# An antibody against an acidic helical surface

Where exposed leucines and isoleucines lie among glutamates, a binder has to cover hydrocarbon without burying unpartnered charge. That was the problem posed by two helices and their connecting loop on a plasmid stabilisation system protein from *Mannheimia haemolytica*. All structures and outcomes here came from a structural model: they are plausible predictions, untested by experiment.

Target: MPKKLHNIYYTEEALIDLENIAISVSEFTGYASSGIRILEELENSINNLAIFPTMGVKGAIINTRELYHNGYRIVCEVKENEISIITIVHCSRLYP

Starting antibody Fv: VH: QVQLVQSGSELKKPGASVKVSCKASGYTFTTSLMNWVRQAPGQGLEWMGWIRPSTGKPTYAQGFTGRFVFSLDTSVSTAYLQISSLKAEDTAVYYCARAAFLLNGGGRQFGYFDVWGQGTTVTVSS VL: DIQMTQSPSTLSASVGDRVTITCRASQSIDDYLAWYQQKPGKAPKLLIYKASSLQSGVPSRFSGSGSGTEFTLTISSLQPDDFATYYCQQVYMLSLTFGQGTKLEIK

In silico complex, binder last:
């Protein structure tokens, strides 16, 4: 019997956060490949939620969960068949 | 359904200015970089740089830090390339191109141009 | 900047031929390379990303291989629709650069 997979949806805020992360990493290093790599790593961590939707920890904001990867906090909301990625924030920054 | 539609061809004299538009549809404009690529007649492709629609911040490639200005109007999902003090060597086709970030299903990454405008020919002659 | 050099500059081939186009980088770019197809008067079209990944909607007769400094685009059985100019592009450093192009012509 195949595992039930949750659909992953990115909010506009989360997509903008990913853009900012990729560009900032690329500008700091001088390598576009560094920005591509951090996006791939974050996407892979997020995609694990489709298989394991309760991974990570209870979030600081009600009805959210938090997943950590490479110094980034991934904030999501888990629903019956859907996971919404709300924001992605470097752990060195205040949250909420 | 994702489309980039550019403004029509321009014929200009040296010293004039031109503003090329690139209207996006079929995706959330603020979530993908907008790139500009130049192709002179009979020549290859040359990356000019990008603009972040979320902030309006441009990044210019070496050689495009002077007379070339990227801008945008998010209310109409449109990016602009303005070239001032036109020279004959500015004669080229100018493309806008989307570099999509993270999309479900993987594989899409910034720097790979998955959607292109149809191109705008700018001709500079006396 | 990373210089991308394609070979050959022009290639003549017949429908049904197996065609190989080469792209060489001036330094290692790992697998951060794309291939584009461009027909006269039209915008480029992404064929291959990450050296070997086929873009959605691209026929399976197209394939890419290589890493480091040497890369190839292969068309396994050339079709009439494949006569075009092909460009490689490095996506390793921020100064994104393209190869000079390879024009594939009918023999």
């Amino acid at each position: 019997m195949p595992k039930k997979l949750h659909n992953i949806y990115y909010t506009e805020e989360a997509l903008i956060d990913l853009e900012n992360i990729a560009i900032s990493v690329s500008e700091f290093t001088g390598y576009a490949s560094s920005g591509i790599r951090i996006l791939e790593e974050l996407e892979n961590s997020i995609n694990n939620l489709a298989i394991f939707p309760t991974m990570g920890v209870k979030g600081a904001i009600i009805n959210t969960r938090e997943l950590y990867h490479n110094g980034y906090r991934i904030v999501c909301e888990v629903k019956e068949n859907e996971i919404s990625i709300i924001t992605i924030v470097h752990c060195s920054r205040l949250y909420p | 359904q994702v489309q980039l539609v550019q403004s029509g061809s321009e014929l200009k004299k040296p010293g004039a200015s031109v503003k090329v538009s690139c209207k996006a549809s079929g995706y959330t404009f603020t979530t993908s970089l907008m790139n500009w690529v130049r192709q002179a007649p009979g020549q290859g492709l040359e990356w000019m740089g990008w603009i972040r629609p979320s902030t309006g911040k441009p990044t210019y490639a070496q050689g495009f830090t002077g007379r070339f200005v990227f801008s945008l109007d998010t209310s109409v999902s449109t990016a602009y390339l303005q070239i001032s003090s036109l020279k004959a060597e500015d004669t080229a086709v100018y493309y806008c191109a989307r570099a999509a970030f993270l999309l479900n299903g993987g594989g899409r990454q910034f720097g790979y141009f998955d959607v292109w405008g149809q191109g705008t020919t700018v001709t500079v002659s006396s | 900047d990373i210089q991308m050099t394609q070979s050959p500059s022009t290639l003549s081939a017949s429908v049904g031929d197996r065609v190989t186009i080469t792209c060489r980088a001036s330094q290692s770019i790992d697998d951060y390379l794309a291939w584009y197809q461009q027909k006269p008067g039209k915008a480029p079209k992404l064929l291959i990303y990450k050296a070997s990944s086929l873009q959605s909607g691209v026929p399976s007769r197209f394939s890419g291989s290589g890493s480091g400094t040497e890369f190839t685009l292969t068309i396994s059985s050339l079709q009439p629709d494949d006569f075009a100019t092909y460009y490689c592009q490095q996506v390793y450093m921020l100064s994104l650069t393209f190869g000079q192009g390879t024009k594939l012509e009918i023999k």

H: and L: mark the antibody's heavy and light chains, each numbered sequentially, and unprefixed residues belong to the target. Each mutant was built on and compared with the reference, the best design so far.

## The edges of the site

H:Thr30Arg + L:Met93Lys replaced a hydrogen-bond partner of Glu12 and a side chain resting on Tyr31. The pair was predicted to be helpful and became the reference. L:Lys93 still lay against Tyr31, while H:Arg30 only grazed Ile16 and H:Thr28 took over the bond to Glu12. Added positive charge may have suited the acidic surface.

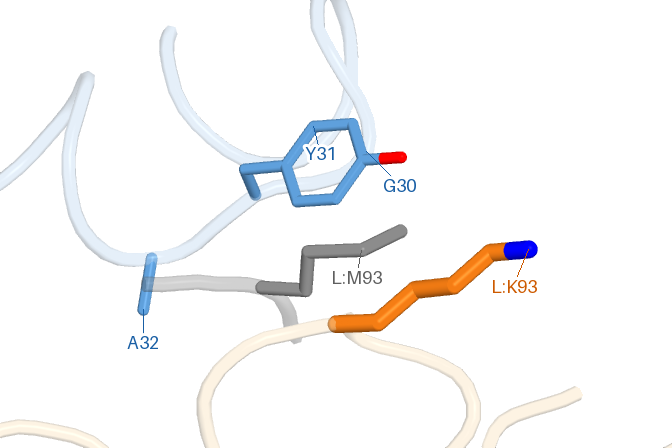
L:Met93Lys near Gly30, Tyr31 and Ala32, with the old side chain gray, the new one orange and target residues blue. Throughout, dashed lines are the polar contacts of just the one model drawn; a bond that most other predictions lack is treated as absent in the text.

H:Thr28Gly + L:Tyr32Asn removed that bond to Glu12 and a ring covering Ala32 and Ser33. Weaker binding was predicted. Neither replacement held a steady contact, so either loss could have been responsible.

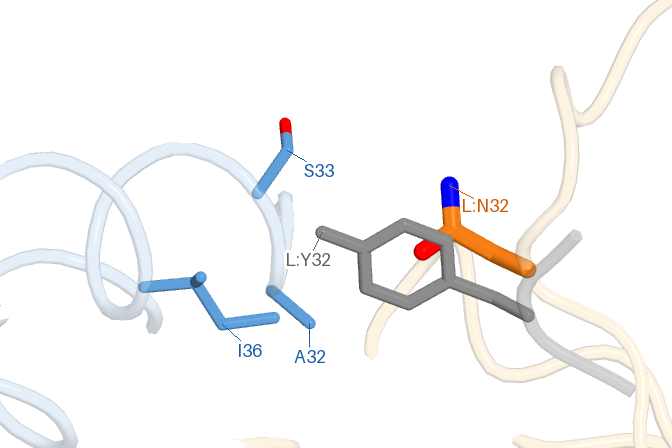
L:Tyr32Asn beside Ala32, Ser33 and Ile36.

## The connecting loop and second helix

H:Trp50Arg + H:Arg108Lys + L:Tyr92Trp altered a faint contact with Glu27, an arginine touching Ile36 and paired with Glu43, and a ring against Tyr31. This mutant was expected to reduce affinity. H:Lys108 kept the salt bridge and L:Trp92 kept the packing, but H:Arg50 found no partner, making it a plausible culprit.

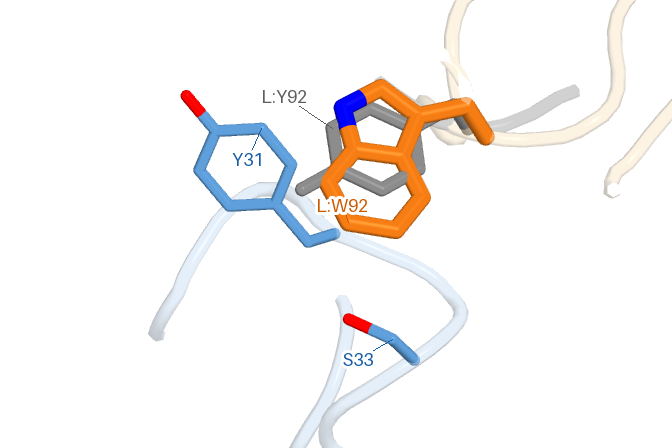
L:Tyr92Trp with Tyr31 and Ser33.

In H:Phe110Met + L:Leu94Asn, both original residues touched Ser26 and Ala32; the phenylalanine also met Ile23, and the leucine Glu27 and Gly30. The exchange was predicted to be harmless, with no gain, so the reference stayed. H:Met110 packed on Ala22, Ser26 and Ala32. L:Asn94 preserved the backbone bond to Gly30 and bonded to the backbones of Ser26 and Ala32, perhaps compensating for lost hydrocarbon contact.

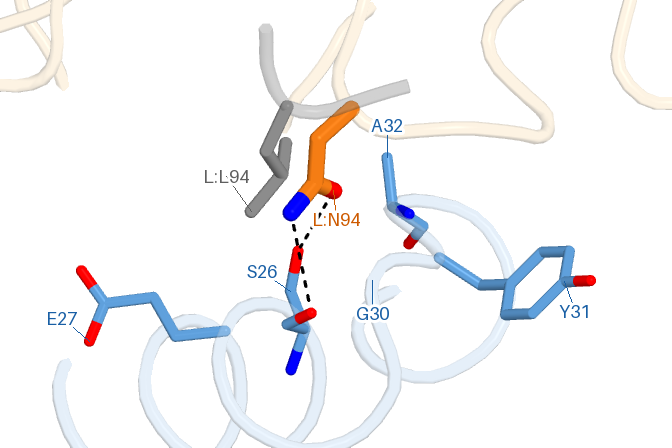
L:Leu94Asn among Ser26, Glu27, Gly30, Tyr31 and Ala32.

H:Arg108Tyr + L:Tyr92Ile revisited the partners of Glu43 and Tyr31, and was predicted to be harmful. L:Ile92 maintained the packing and backbone bonding along the loop, whereas H:Tyr108 made no lasting contact. Giving up the salt bridge with nothing in return may have mattered.

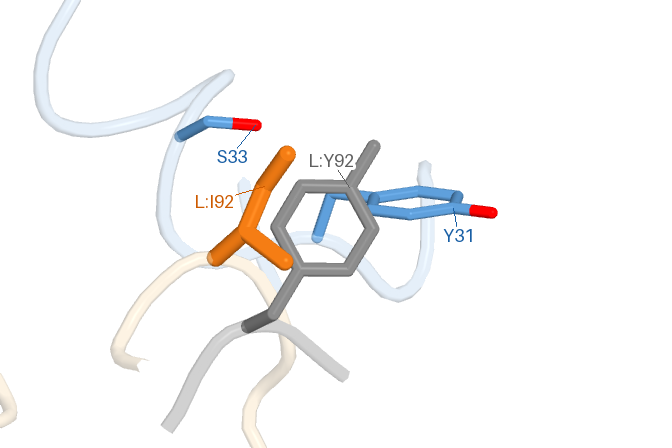
L:Tyr92Ile next to Tyr31 and Ser33.

## Along the first helix

H:Arg30Ile + H:Ser54Gly + L:Lys93Leu changed residues that brushed Ile16, hydrogen-bonded to Asn20 and leaned on Tyr31, respectively. The mutant was predicted to bind more weakly. H:Ile30 packed on Glu12 and Ile16, and L:Leu93 stayed on Tyr31, but these contacts apparently could not offset the loss of positive charge or of the Asn20 bond.

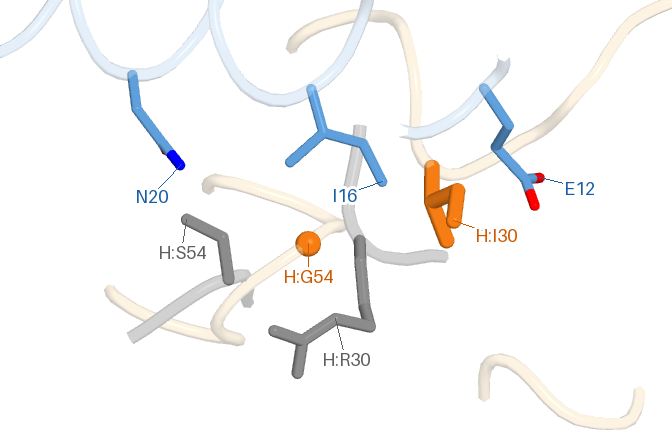
H:Arg30Ile + H:Ser54Gly facing Glu12, Ile16 and Asn20.

Next came H:Arg52Trp + L:Tyr32Ala + L:Val91Met. The arginine had bonded to Asn20 and Ser24, packed on Ile23 and paired with Glu27; the tyrosine covered Ala32 and Ser33, and the valine scarcely reached Ala32. Affinity was expected to fall. H:Trp52 retained Asn20 and Ile23 but lost Ser24 and Glu27, L:Ala32 lost contact, and L:Met91 touched only lightly. The thinner polar network and the missing ring were both possible causes.

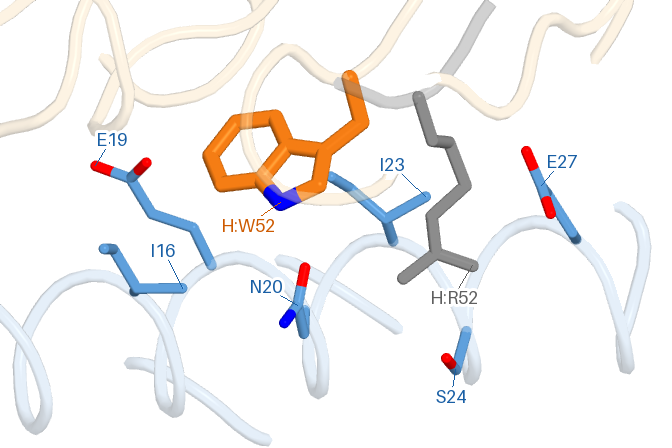
H:Arg52Trp along Glu19, Asn20, Ile23, Ser24 and Glu27.

## Between the helices and around Glu27

H:Ala99Asp + H:Arg108Pro + H:Phe110Met changed a noncontacting alanine, the arginine on Ile36 and Glu43, and the ring on Ile23, Ser26 and Ala32. This trio was predicted to bind more tightly and became the reference. H:Met110 now reached Ala22, Ile23, Gly35, Ile36 and Leu39, spanning both helices, while H:Asp99 and H:Pro108 made no steady contact. Since methionine had brought no gain in its earlier pairing, its new neighbours may have reshaped the loop enough to outweigh the lost salt bridge.

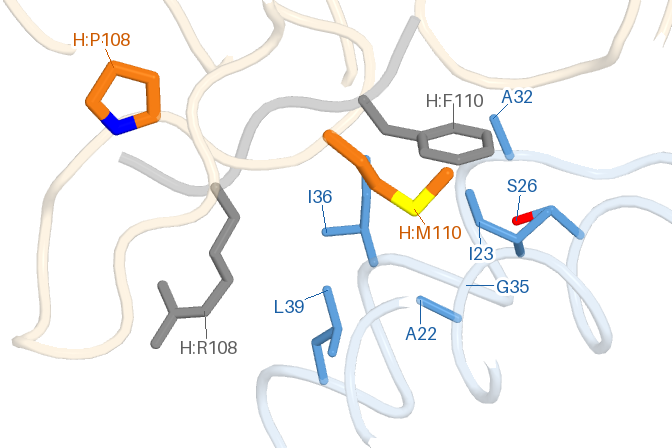
H:Phe110Met + H:Arg108Pro with Ala22, Ile23, Gly35, Ile36 and Leu39.

H:Thr59Val + L:Lys93Ile removed a hydroxyl bonded to Glu27 and the charge beside Tyr31. The pair was predicted to be harmful. Both replacements packed against the same partners, but H:Trp50 lost its bond to Glu27 and H:Arg52 its bond to Ser24. Purely nonpolar side chains probably suited one or both positions poorly.

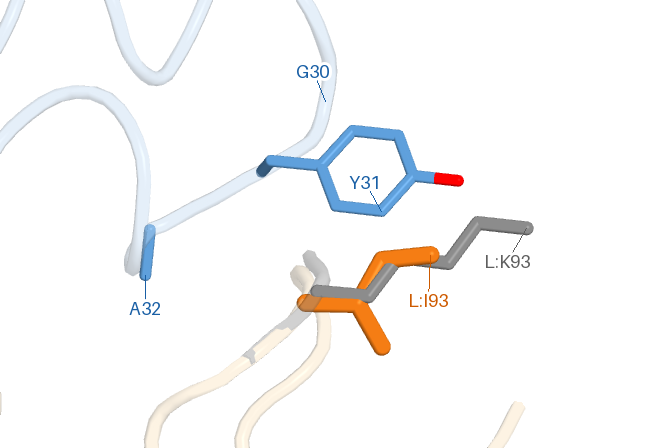
L:Lys93Ile near Gly30, Tyr31 and Ala32.

With H:Ser32Thr + H:Thr59Glu, which altered a marginal contact with Glu19 and the same bond to Glu27, predicted affinity hardly moved. The reference was kept. H:Thr32 gained a backbone bond to Glu19, possibly balancing the repulsion between H:Glu59 and Glu27.

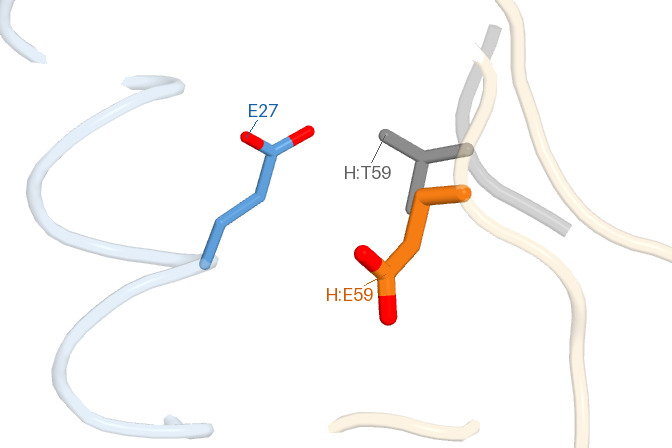
H:Thr59Glu beside Glu27.

H:Arg52Lys + H:Met110Leu replaced the arginine linking Asn20, Ile23, Ser24 and Glu27, and the methionine spanning the helices. This was predicted to be harmless and left the reference in place. H:Lys52 kept only Ile23, and H:Leu110 only Gly35 and Ile36. The contacts did not explain this tolerance.

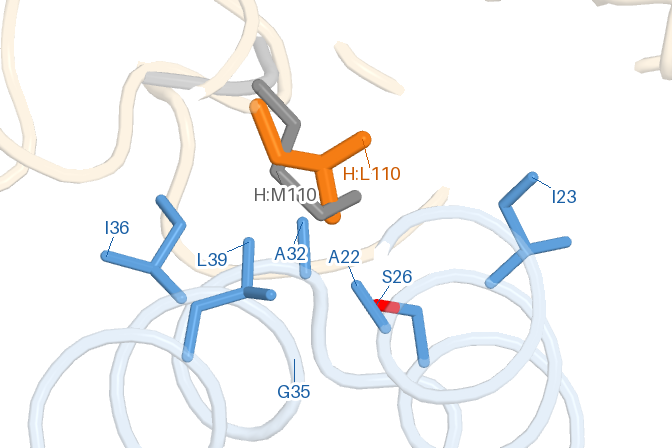
H:Met110Leu among Ala22, Ile23, Gly35, Ile36 and Leu39.

H:Leu102Lys + H:Gln109Arg put positive charges at positions that had skimmed Glu43 and packed on Ile36. Binding was predicted to stay about the same, and neither mutation was kept. H:Arg109 held Ile36 and paired with Glu43, while H:Lys102 remained peripheral. The new salt bridge may have done little more than repay the cost of displacing water.

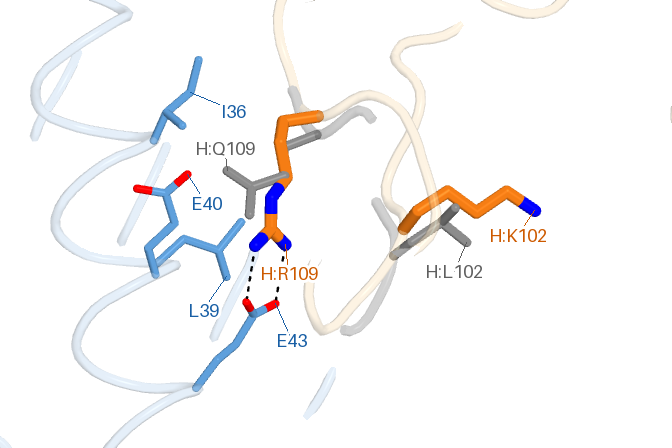
H:Gln109Arg + H:Leu102Lys near Ile36, Leu39, Glu40 and Glu43.

## CDR-H1 and the light-chain contacts

H:Arg30Tyr + H:Leu103Lys + L:Tyr32Gln replaced an arginine by then paired with Glu12, a leucine against Tyr10, Leu15, Leu18 and Glu43, and the ring on Ser33 and Ile36. Much weaker binding was predicted. H:Tyr30 bonded to Glu12 and packed on Ile16, but H:Lys103 lost its contacts and L:Gln32 hardly reached Ile36. Uncovering two hydrophobic areas at once was the likeliest cause.

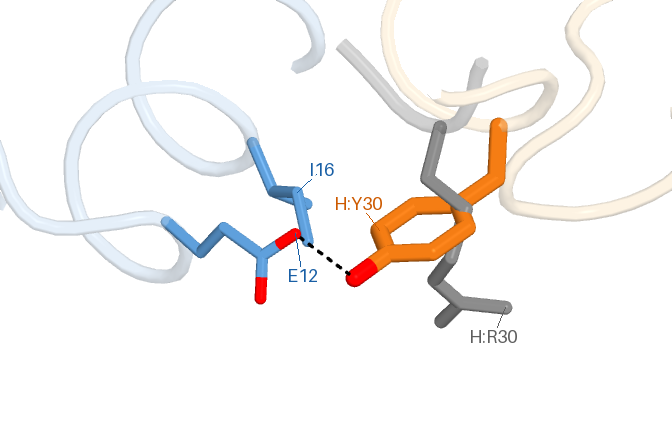
H:Arg30Tyr with Glu12 and Ile16.

H:Leu33Ala + L:Ser95Pro shortened a residue that packed on Ile23 and bonded to Glu19 through its backbone, and changed a serine with no steady contact. The pair was expected to enhance affinity and became the reference. H:Ala33 kept the backbone bond but left Ile23, H:Trp50 gained contact with Ser26, and L:Pro95 stayed off the target. Relieved crowding or a stiffer light-chain loop could account for the gain.

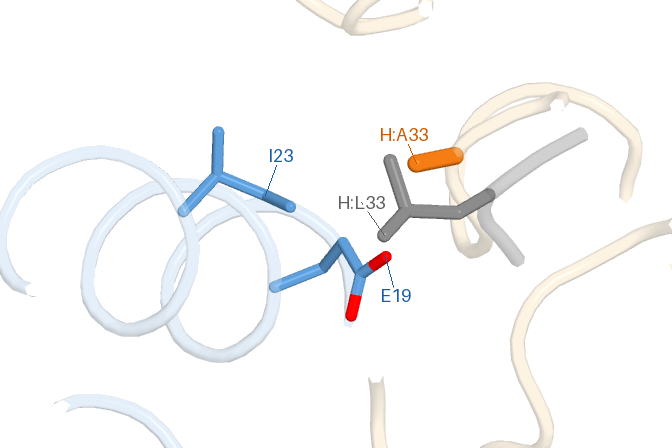
H:Leu33Ala beside Glu19 and Ile23.

H:Arg30Thr + H:Thr31Ile + H:Asp99Ser altered residues now lying on Ile16, on Leu15 and just within reach of Ile23. The mutant was predicted to be harmless but no better, and was set aside. H:Thr30 touched Ile16 and bonded to Glu12, H:Ile31 stayed on Leu15, and H:Ser99 made no steady contact. Neither of the charges introduced earlier at H:30 and H:99 seemed essential here.

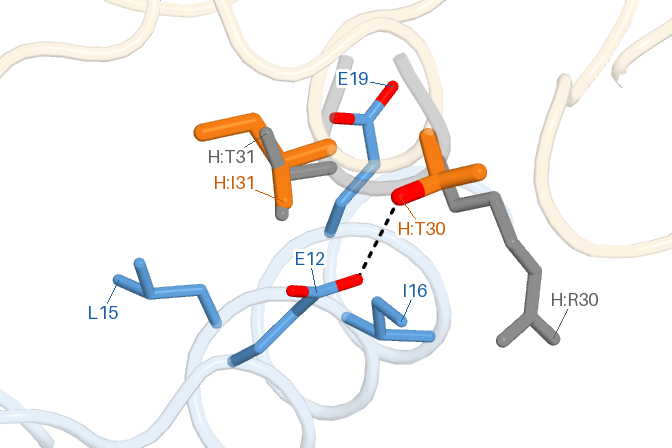
H:Thr31Ile + H:Arg30Thr along Glu12, Leu15, Ile16 and Glu19.

H:Thr59Gln + L:Lys50Pro + L:Tyr92Phe changed the threonine bonded to Glu27, a lysine paired with Glu40, and the ring on Tyr31 and Ser33. Little change in affinity was predicted, so the reference stood. H:Gln59 merely packed on Glu27 and the Glu40 bridge vanished, but L:Phe92 reproduced the tyrosine's contacts, suggesting a dispensable hydroxyl. New packing of H:Pro108 on Leu15 and Leu18 may have offset the losses.

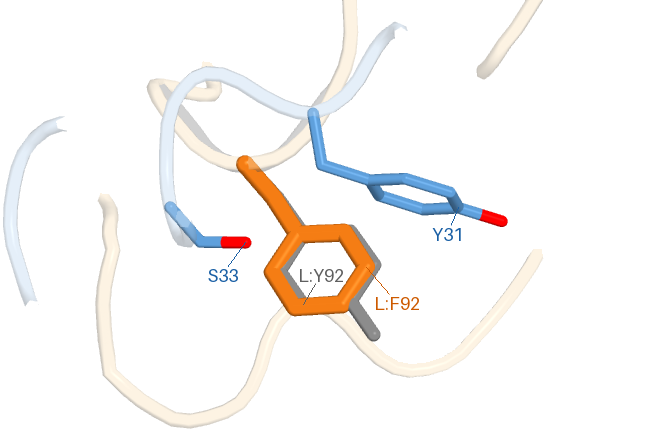
L:Tyr92Phe against Tyr31 and Ser33.

H:Ala33Trp + L:Tyr32Ile + L:Leu96Lys replaced the alanine bonded to Glu19, the ring on Ser33 and Ile36, and a leucine grazing Ala32. This was predicted to be very harmful. The model could not place the antibody reliably, so no new contacts could be read. Crowding by tryptophan, loss of the ring or a buried lysine might each have contributed.

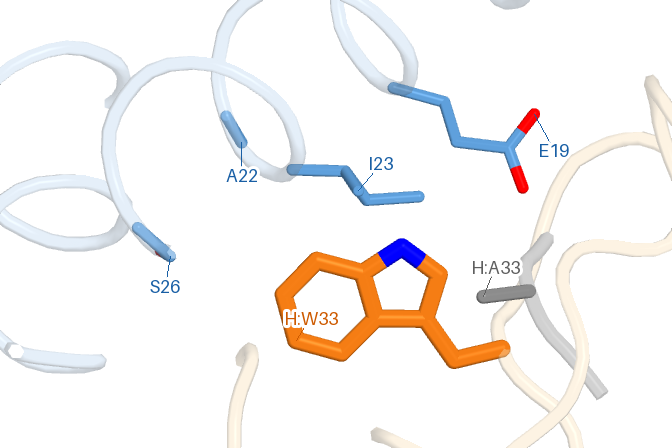
H:Ala33Trp near Glu19, Ala22, Ile23 and Ser26.

## The whole interface

The best design carried H:Thr30Arg + H:Leu33Ala + H:Ala99Asp + H:Arg108Pro + H:Phe110Met + L:Met93Lys + L:Ser95Pro. It had a confidently modelled interface and was predicted to bind much more tightly than the start.

Final design: VH: QVQLVQSGSELKKPGASVKVSCKASGYTFRTSAMNWVRQAPGQGLEWMGWIRPSTGKPTYAQGFTGRFVFSLDTSVSTAYLQISSLKAEDTAVYYCARDAFLLNGGGPQMGYFDVWGQGTTVTVSS VL: DIQMTQSPSTLSASVGDRVTITCRASQSIDDYLAWYQQKPGKAPKLLIYKASSLQSGVPSRFSGSGSGTEFTLTISSLQPDDFATYYCQQVYKLPLTFGQGTKLEIK

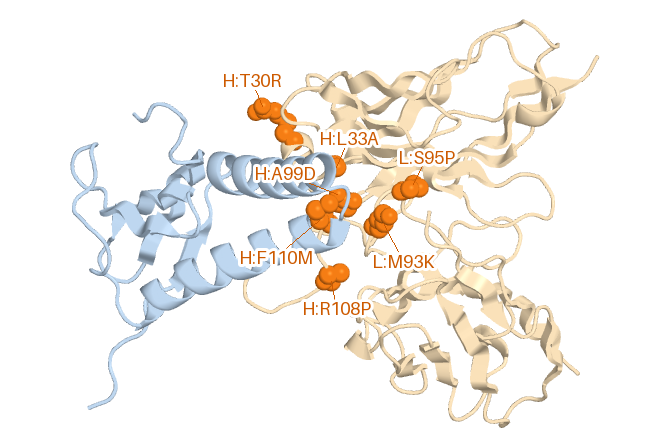
The final complex, with the target pale blue, the binder pale orange and side chains that differ from the start as orange spheres.

Because mutations always came in groups, preferences at single positions remained inferences. The predictions favored hydrophobic cover across the helices: H:Phe101 on Leu15 and Leu18, H:Leu103 on Tyr10, and methionine or leucine at H:110 against Gly35 and Ile36. They also favored tyrosine at L:32, since every mutant replacing it fared worse, along with a small residue at H:33 and prolines at H:108 and L:95.

At the target's loop, the favored arrangement combined backbone bonds from L:92 and L:94 with tyrosine or phenylalanine at L:92 and lysine at L:93. Around Asn20 and Glu27, the predictions favored H:Trp50, H:Ser54, a basic residue at H:52 and a polar one at H:59, although individual salt bridges often appeared expendable. They argued against bulk at H:33, aliphatic replacements at L:93, and charge that displaces hydrophobic packing without finding a partner.